The target is a bacterial lactaldehyde dehydrogenase.

Target sequence: MDSLLPGRVKAWIDVINPATEEVISRIPDGSADDARKAIDAAERAQADWEALPAIQRAGWLRKIAAGIRERASEISALIVAEGGKIQQLAEVEVAFTADYLDYMAEWARRYEGEIIQSDRPGENILLFKRALGVTTGILPWNFPFFLIARKLGPALLTGNTIVIKPSEFTPNNAIAFAKIVDEIGLPKGVFNLVLGRGETVGQELAGNPKVALVSMTGSVGGGGEDHGRRREEHYQSVPGAGR

Starting nanobody, numbered sequentially along the chain: QVQLQESGGGLVQAGGSLRLSCAASGGTFSLDYMAWFRQAPGKAREFAAGIFLYSPITDYEDSVKGRFTISRDNAKNTMYLQMNSLKPEDTAVYYCAAASLSSIRDVSDDKSYSYWGKGTQVTVSS

The predicted pose of the binder on its target:
């Protein structure tokens, strides 16, 4: 990563508490090149990640869930501050996120064995035989933390790597998620975070030819360009992942 | 408490190279951004390079672009500055600095940073 002419870290995005209208932090305004770098890192990691047994990939999901629970109060406070959600709803979202990752981890035996009976069926076993590759997730602001897990859980369990772009209105909870992933030592490139705007980072994550699957959940208030890619949300992965 | 420790400074001939290291320890979960500042004798401390810890975003002062490369090794909790093609005007004390995004108003403003190392001297002889 040599000299980057457009390394416009000085171009920053204010993160605003919608209830007080105060700036609570600033994040880098990432470029399409930053998104390409994250996609390349995901591509480099994918083969080794897929090569792990599904039970080992599930163990990583459980470690993330444990890290989330350890830091639940801090994460809830971030969601309240940047998203304007009431405290109780933020706490429920954080708890449900951790529970969802543990739930995803339980599918490891079904994925590997494909013959092994589950307590709750609803599966597409053919999807478990091969990863798709690099996936990207472009997130809205309304369930900023849970939607990370909803995209990451199935992707990682089935041997894919992922690049996440949080909404620039609610990015700090996703940074906290990335810190947890880093703290537990998830292999480099399996999870990647890119900060920036939909028109730059988001468009690159949606259109880059190395991306096997784009997952977008759009709520752009009646006019966003993300709307057209939403129906590519994918049923190829673990049952129950839904939209 | 976050502690930052620089190493790798020294004397080098013009055109040479040095690699600075900054090891972070303590409560590093609060950190989002790390940077190198430098202070030449009789001058204000100035930003040289910075790195966002959780995505591939770096920033460089114009005078060092193409010659300096900032990087991080997550396993060692250490930030590096590879300095190539050194010039006498690069002579300075180099400081490692760290901040959360909530305190950053401008990455080049040293008042944005809450944690500082003691500095390491880099001397480039002509």
């Amino acid at each position: 990563m040599d000299s980057l002419l457009p390394g416009r870290v000085k171009a920053w995005i204010d993160v605003i508490n919608p209830a007080t209208e105060e700036v609570i932090s600033r994040i880098p305004d990432g470029s399409a090149d930053d998104a390409r770098k994250a996609i390349d890192a995901a591509e480099r990691a994918q083969a080794d990640w897929e090569a792990l047994p599904a039970i080992q990939r599930a163990g990583w999901l459980r470690k993330i869930a444990a890290g989330i629970r350890e830091r639940a109060s801090e994460i809830s406070a971030l969601i309240v501050a940047e998203g304007g959600k009431i405290q109780q709803l933020a706490e429920v979202e954080v708890a449900f996120t951790a529970d969802y990752l543990d739930y995803m981890a339980e599918w490891a035996r079904r994925y590997e064995g494909e013959i092994i009976q589950s307590d709750r069926p609803g599966e597409n076993i053919l999807l478990f035989k091969r990863a798709l590759g690099v996936t990207t997730g472009i997130l809205p602001w309304n369930f900023p933390f849970f939607l990370i897990a909803r995209k990451l859980g199935p992707a990682l369990l089935t041997g894919n790597t992922i690049v996440i772009k949080p909404s620039e209105f609610t990015p700090n909870n996703a940074i906290a998620f990335a810190k947890i992933v880093d703290e537990i030592g998830l292999p480099k490139g399996v999870f990647n975070l890119v900060l920036g705007r939909g028109e730059t980072v988001g468009q690159e994550l949606a259109g880059n030819p190395k991306v096997a699957l784009v997952s977008m959940t759009g709520s752009v208030g009646g006019g966003g360009e993300d709307h057209g890619r939403r129906r590519e949300e994918h049923y190829q992965s673990v049952p129950g992942a839904g939209r | 408490q976050v502690q930052l420790q620089e190493s790798g400074g020294g004397l080098v001939q013009a055109g040479g190279s040095l690699r600075l290291s900054c090891a972070a320890s303590g409560g590093t979960f609060s950190l989002d951004y790390m940077a190198w500042f430098r202070q030449a004798p009789g001058k204000a401390r100035e930003f040289a390079a910075g790195i966002f810890l959780y995505s591939p975003i770096t920033d460089y002062e114009d005078s060092v672009k193409g010659r300096f490369t900032i990087s991080r090794d997550n396993a060692k909790n250490t930030m590096y500055l590879q300095m190539n093609s050194l010039k006498p005007e690069d002579t300075a004390v180099y400081y490692c600095a760290a901040a959360s995004l909530s305190s950053i108003r401008d990455v080049s403003d040293d008042k944005s940073y809450s944690y500082w190392g003691k500095g390491t001297q880099v001397t480039v002889s002509s």

All structures and effects on binding described here come from a structure prediction model, and none has been measured in the laboratory.

What does Y33R, in the nanobody's CDR1, do to the starting design?

Prediction: The variant ranks lower. Tyr33 rests against the target's Trp12, whereas arginine finds no steady partner. In CDR2, the binder's Phe52 also loses touch with the target's Ile175 and Leu195, and Pro56 with Lys37. A flexible, charged side chain is probably a poor replacement for an aromatic ring beside tryptophan. The starting sequence remains the working design.

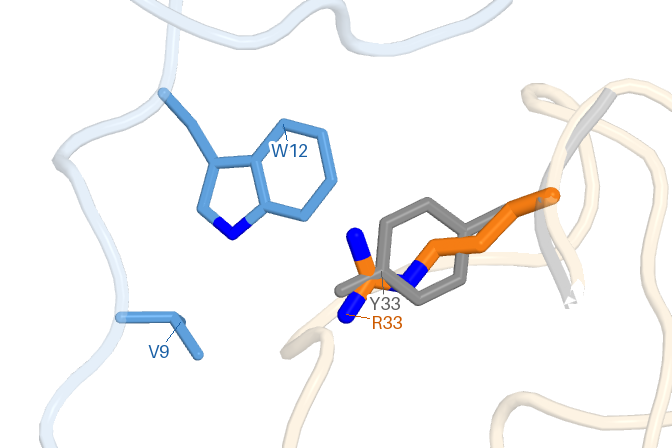
Y33R near the target's Val9 and Trp12, with the old side chain in gray, the new one in orange and target residues in blue. Dashes in these pictures mark polar contacts in a single prediction; the discussion ignores those that don't recur across predictions.

How does P56D, in CDR2, compare with the working design?

Prediction: It ranks about the same. Pro56 leans on Lys37 in a target helix, while aspartate only grazes Asp34, Lys37 and Ala41 and forms no salt bridge. Nearby, the binder's Thr58 gains a backbone hydrogen bond to the target's Lys10. The small losses and gains may cancel, and the substitution is not carried forward.

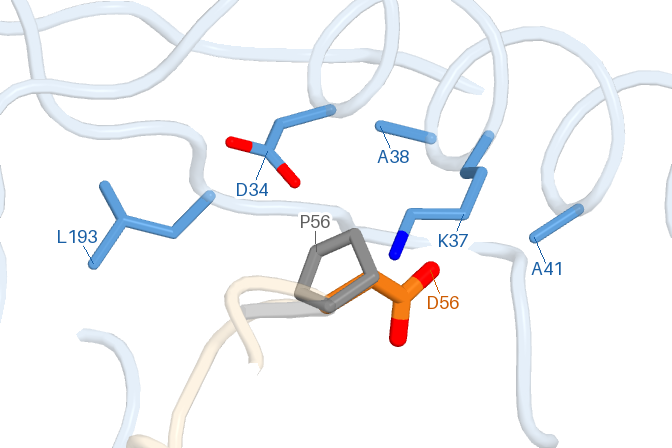
P56D with the target's Asp34, Lys37, Ala38, Ala41 and Leu193.

What happens with T58N, a little further along CDR2?

Prediction: The ranking is essentially unchanged. Neither threonine nor asparagine holds a steady contact with the target, which probably explains why one small polar residue can stand in for the other. The binder's Ser55 gains a hydrogen bond to the backbone of the target's Leu193, while Asp59 slips away from the target's Val9. The working design keeps Thr58.

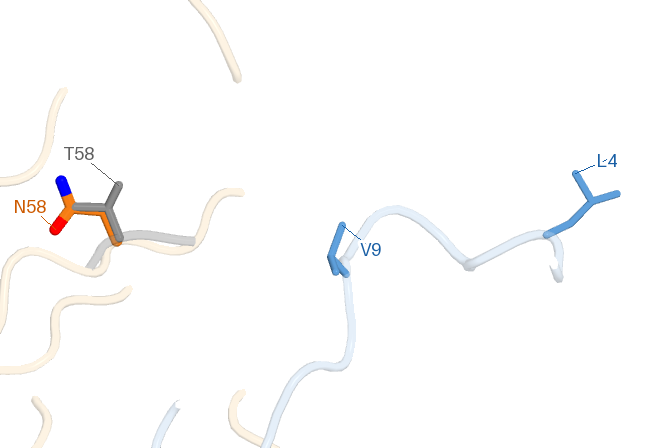
T58N with the target's Leu4 and Val9.

What is the effect of I104A, in CDR3?

Prediction: This variant is expected to be a much weaker binder. Ile104 sits against the target's Trp12, and its backbone forms a hydrogen bond with the target's Arg26. With alanine, the model cannot place the nanobody reliably, so there are no new contacts to compare. Alanine can still make backbone hydrogen bonds, which points to the lost hydrophobic bulk beside Trp12 as the likelier cause. Ile104 stays.

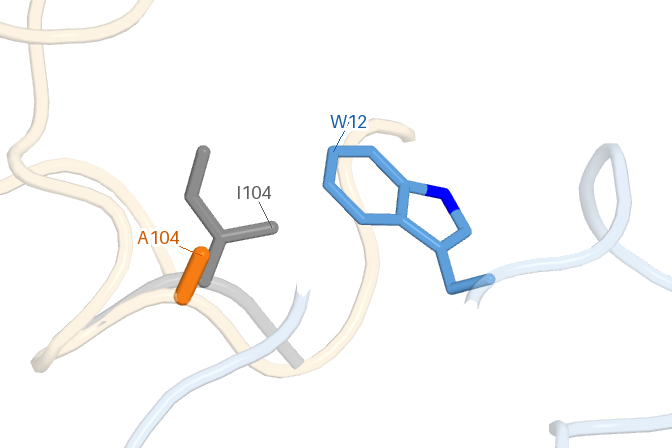
I104A beside the target's Trp12.

And L101W, also in CDR3?

Prediction: It ranks far lower. Leu101 nestles against the target's Trp12 and Ile27, and its backbone pairs with that of Arg26 in a target strand. The tryptophan variant has no trustworthy predicted binding arrangement. Both residues are hydrophobic, so size and shape are the likely problem: a broad, rigid indole may not fit where leucine does. The working design retains Leu101.

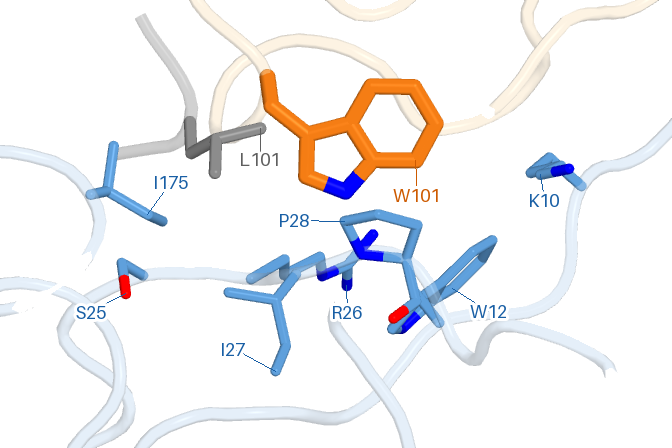
L101W among target residues including Trp12, Arg26, Ile27 and Pro28.

Where does Y54E, in CDR2, leave the design?

Prediction: The variant ranks about level with the working design. Tyr54 lies along a target helix, touching Ala178, Lys179 and Asp182. Glutamate keeps Ala178 and Lys179 and reaches Ile175, but brings its negative charge close to that of Asp182. The binder's Ser55 bonds to the backbone of the target's Leu193, while Asp59 and Val107 lose the target's Val9 and Leu101 loses Ile27. The ring seems dispensable here, perhaps because glutamate's carbon chain covers some of the same surface. With no net gain, Tyr54 stays.

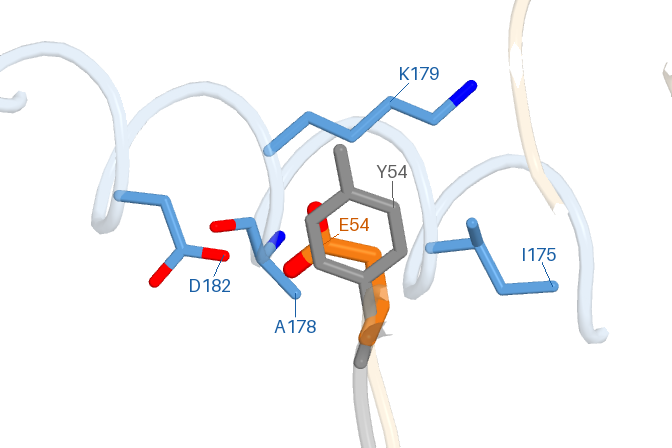
Y54E with the target's Ile175, Ala178, Lys179 and Asp182.

How does S102I, in CDR3, fare?

Prediction: A weaker binder is expected. Serine only brushes the target's Ile24 and Ser25, and isoleucine does no more, so its extra hydrophobic surface finds little to cover. The binder's Ile104 loses its backbone hydrogen bond to the target's Arg26, though Ser55 gains one to the backbone of Leu193. One possible reading is that the branched side chain disturbs the shape of CDR3 without offering anything in return. Ser102 is kept.

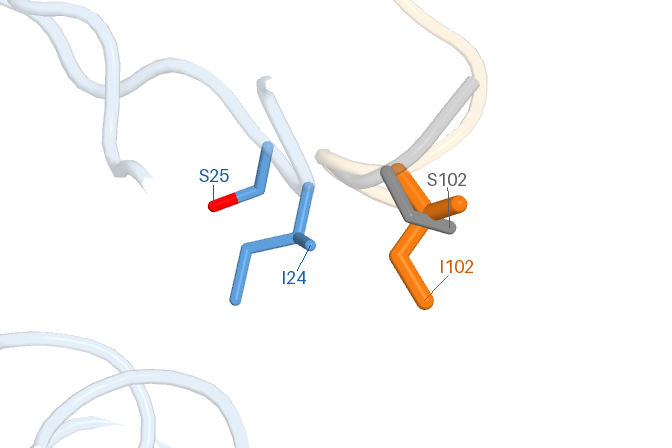
S102I next to the target's Ile24 and Ser25.

What comes of D32E, in CDR1?

Prediction: The variant ranks far higher. Asp32 forms a salt bridge with the target's Lys179. Glutamate preserves that bridge and also settles against Ile175 and the side chain of Lys179, while the binder's Phe29 gains contact with Glu183 on the same helix. The charge is unchanged, so the benefit probably comes from reach: an extra methylene group lets the residue pair with the lysine and cover nonpolar surface at once. The D32E variant becomes the working design.

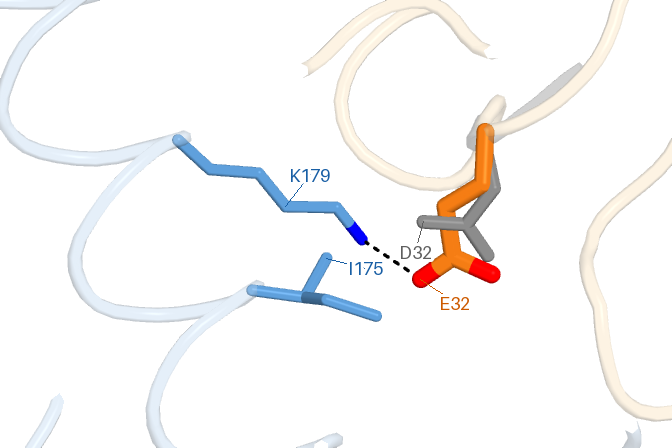
D32E with the target's Ile175 and Lys179.

With Glu32 in place, what does D59N do in CDR2?

Prediction: It is expected to be a much weaker binder than the working design. The contacts do not explain this. Asparagine touches the target's Val9 just as aspartate does, and the added hydrogen bond from the binder's Ser55 to the backbone of the target's Leu193 also appears in variants that rank level. Since the two side chains are similar in size, the negative charge or its hydrogen bonding pattern may matter, but that is only an inference. Asp59 stays.

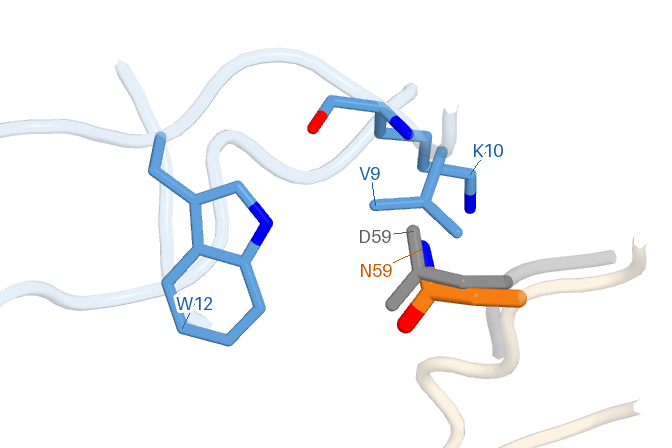
D59N with the target's Val9, Lys10 and Trp12.

How does P56D fare in CDR2 of the design that carries Glu32?

Prediction: This time it ranks higher. In this background Pro56 touches the target's Lys37 and Ala38, while aspartate makes only glancing contact with Asp34 and Lys37. No salt bridge appears, so the contacts leave the gain unexplained. Replacing proline may free the loop's backbone in a way that helps only once Glu32 is present. A substitution that makes no difference in one background can evidently count in another, and the working design is now D32E+P56D.

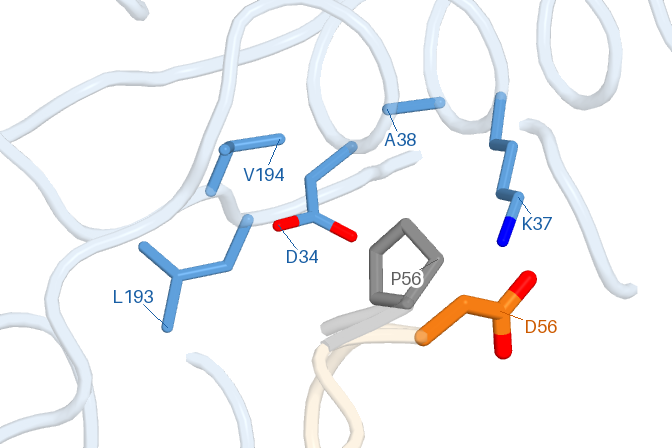
P56D in the Glu32 design, with the target's Asp34, Lys37, Ala38, Leu193 and Val194.

What about Y33L, in CDR1?

Prediction: The variant ranks far lower. Leucine only skims the target's Trp12, where tyrosine makes firm contact. The binder's Glu32 also loses the target's Ile175, and Asp59 loses Val9. New hydrogen bonds from the binder's Ser55 to the backbones of the target's Leu193 and Leu195 do not compensate. Together with Y33R, this suggests that neither length nor hydrophobicity alone is enough, and that the site favors tyrosine's flat ring. Tyr33 remains.

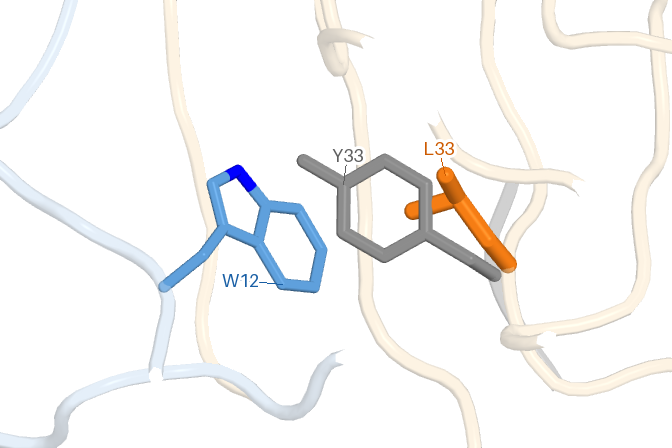
Y33L beside the target's Trp12.

How does the design respond to F52P, in CDR2?

Prediction: Much weaker binding is expected. Phe52 covers a hydrophobic patch formed by the target's Pro28, Ile175, Leu193 and Leu195. With proline, the model finds no dependable placement for the nanobody. Proline is probably too short to span the patch, and it may also strain the backbone. The substitution is dropped.

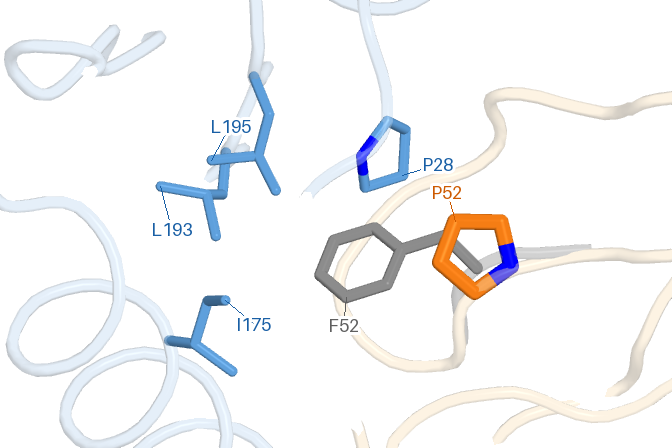
F52P laid onto the earlier design's pose, with the target's Pro28, Ile175, Leu193 and Leu195.

What does F52G do at the same position?

Prediction: It also ranks far below the working design. Glycine has no side chain to offer the patch that Phe52 covers, and the modelled complex is again too uncertain for its contacts to be read. Glycine loosens a backbone and proline stiffens it, yet both fare badly, so their shared loss of a large hydrophobic side chain is the simplest explanation. Phe52 stays.

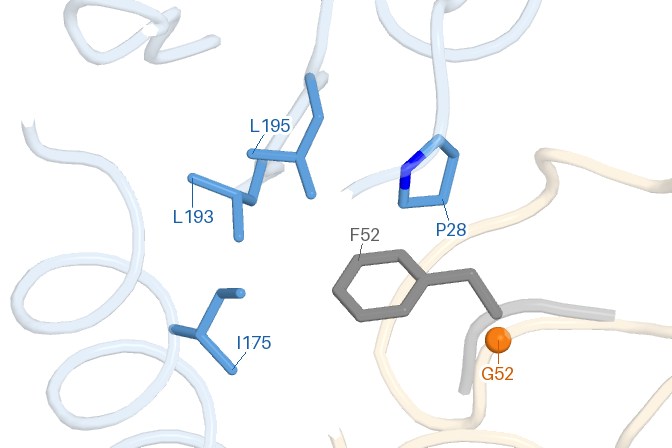
F52G laid onto the earlier design's pose, with the target's Pro28, Ile175, Leu193 and Leu195.

What is the outcome of R105D, in CDR3?

Prediction: The ranking hardly moves. Arg105 sits close to the target's Arg26, positive beside positive, and aspartate turns that pairing into a salt bridge. This looks attractive, but charges exposed to water are screened, and forming a pair costs some of their hydration, which may be why nothing is gained. The working design keeps Arg105.

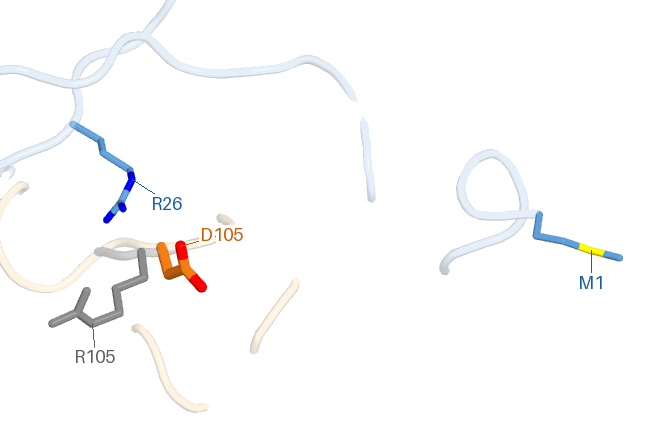
R105D with the target's Met1 and Arg26.

The best design overall is D32E+P56D, which is expected to be a much stronger binder than the starting nanobody and has a confidently predicted interface.

Final sequence: QVQLQESGGGLVQAGGSLRLSCAASGGTFSLEYMAWFRQAPGKAREFAAGIFLYSDITDYEDSVKGRFTISRDNAKNTMYLQMNSLKPEDTAVYYCAAASLSSIRDVSDDKSYSYWGKGTQVTVSS

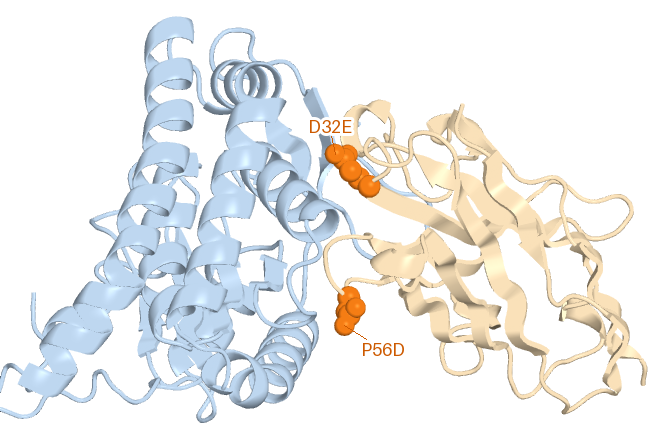
The whole final complex, with the target in pale blue, the binder in pale orange and the side chains changed by D32E+P56D as orange spheres.

Against this target, the predictions favor well-fitted hydrophobic side chains in two places. Around the target's Trp12, the binder needs a ring at position 33, as Tyr33 provides, and medium-sized aliphatic residues at Leu101 and Ile104, with the untested Val107 alongside. Over the target's Pro28, Ile175, Leu193 and Leu195, it needs a large nonpolar side chain like Phe52, flanked by the untested Ile57.

On the helix bearing the target's Lys179, the predictions favor an acid long enough to both pair and pack, which Glu32 supplies next to the binder's Phe29. They also prefer aspartate at binder position 59 and, once Glu32 is present, at 56, although the contacts explain neither preference. Positions 54, 58 and 105 tolerate the substitutions tried, but gain nothing from them.

The changes to avoid are shrinking Phe52 or Ile104, swapping the ring of Tyr33 for arginine or leucine, enlarging Leu101 to tryptophan, putting isoleucine at 102 and replacing Asp59 with asparagine. An added hydrogen bond or salt bridge does not by itself promise stronger predicted binding, so these models favor preserving the hydrophobic fit first.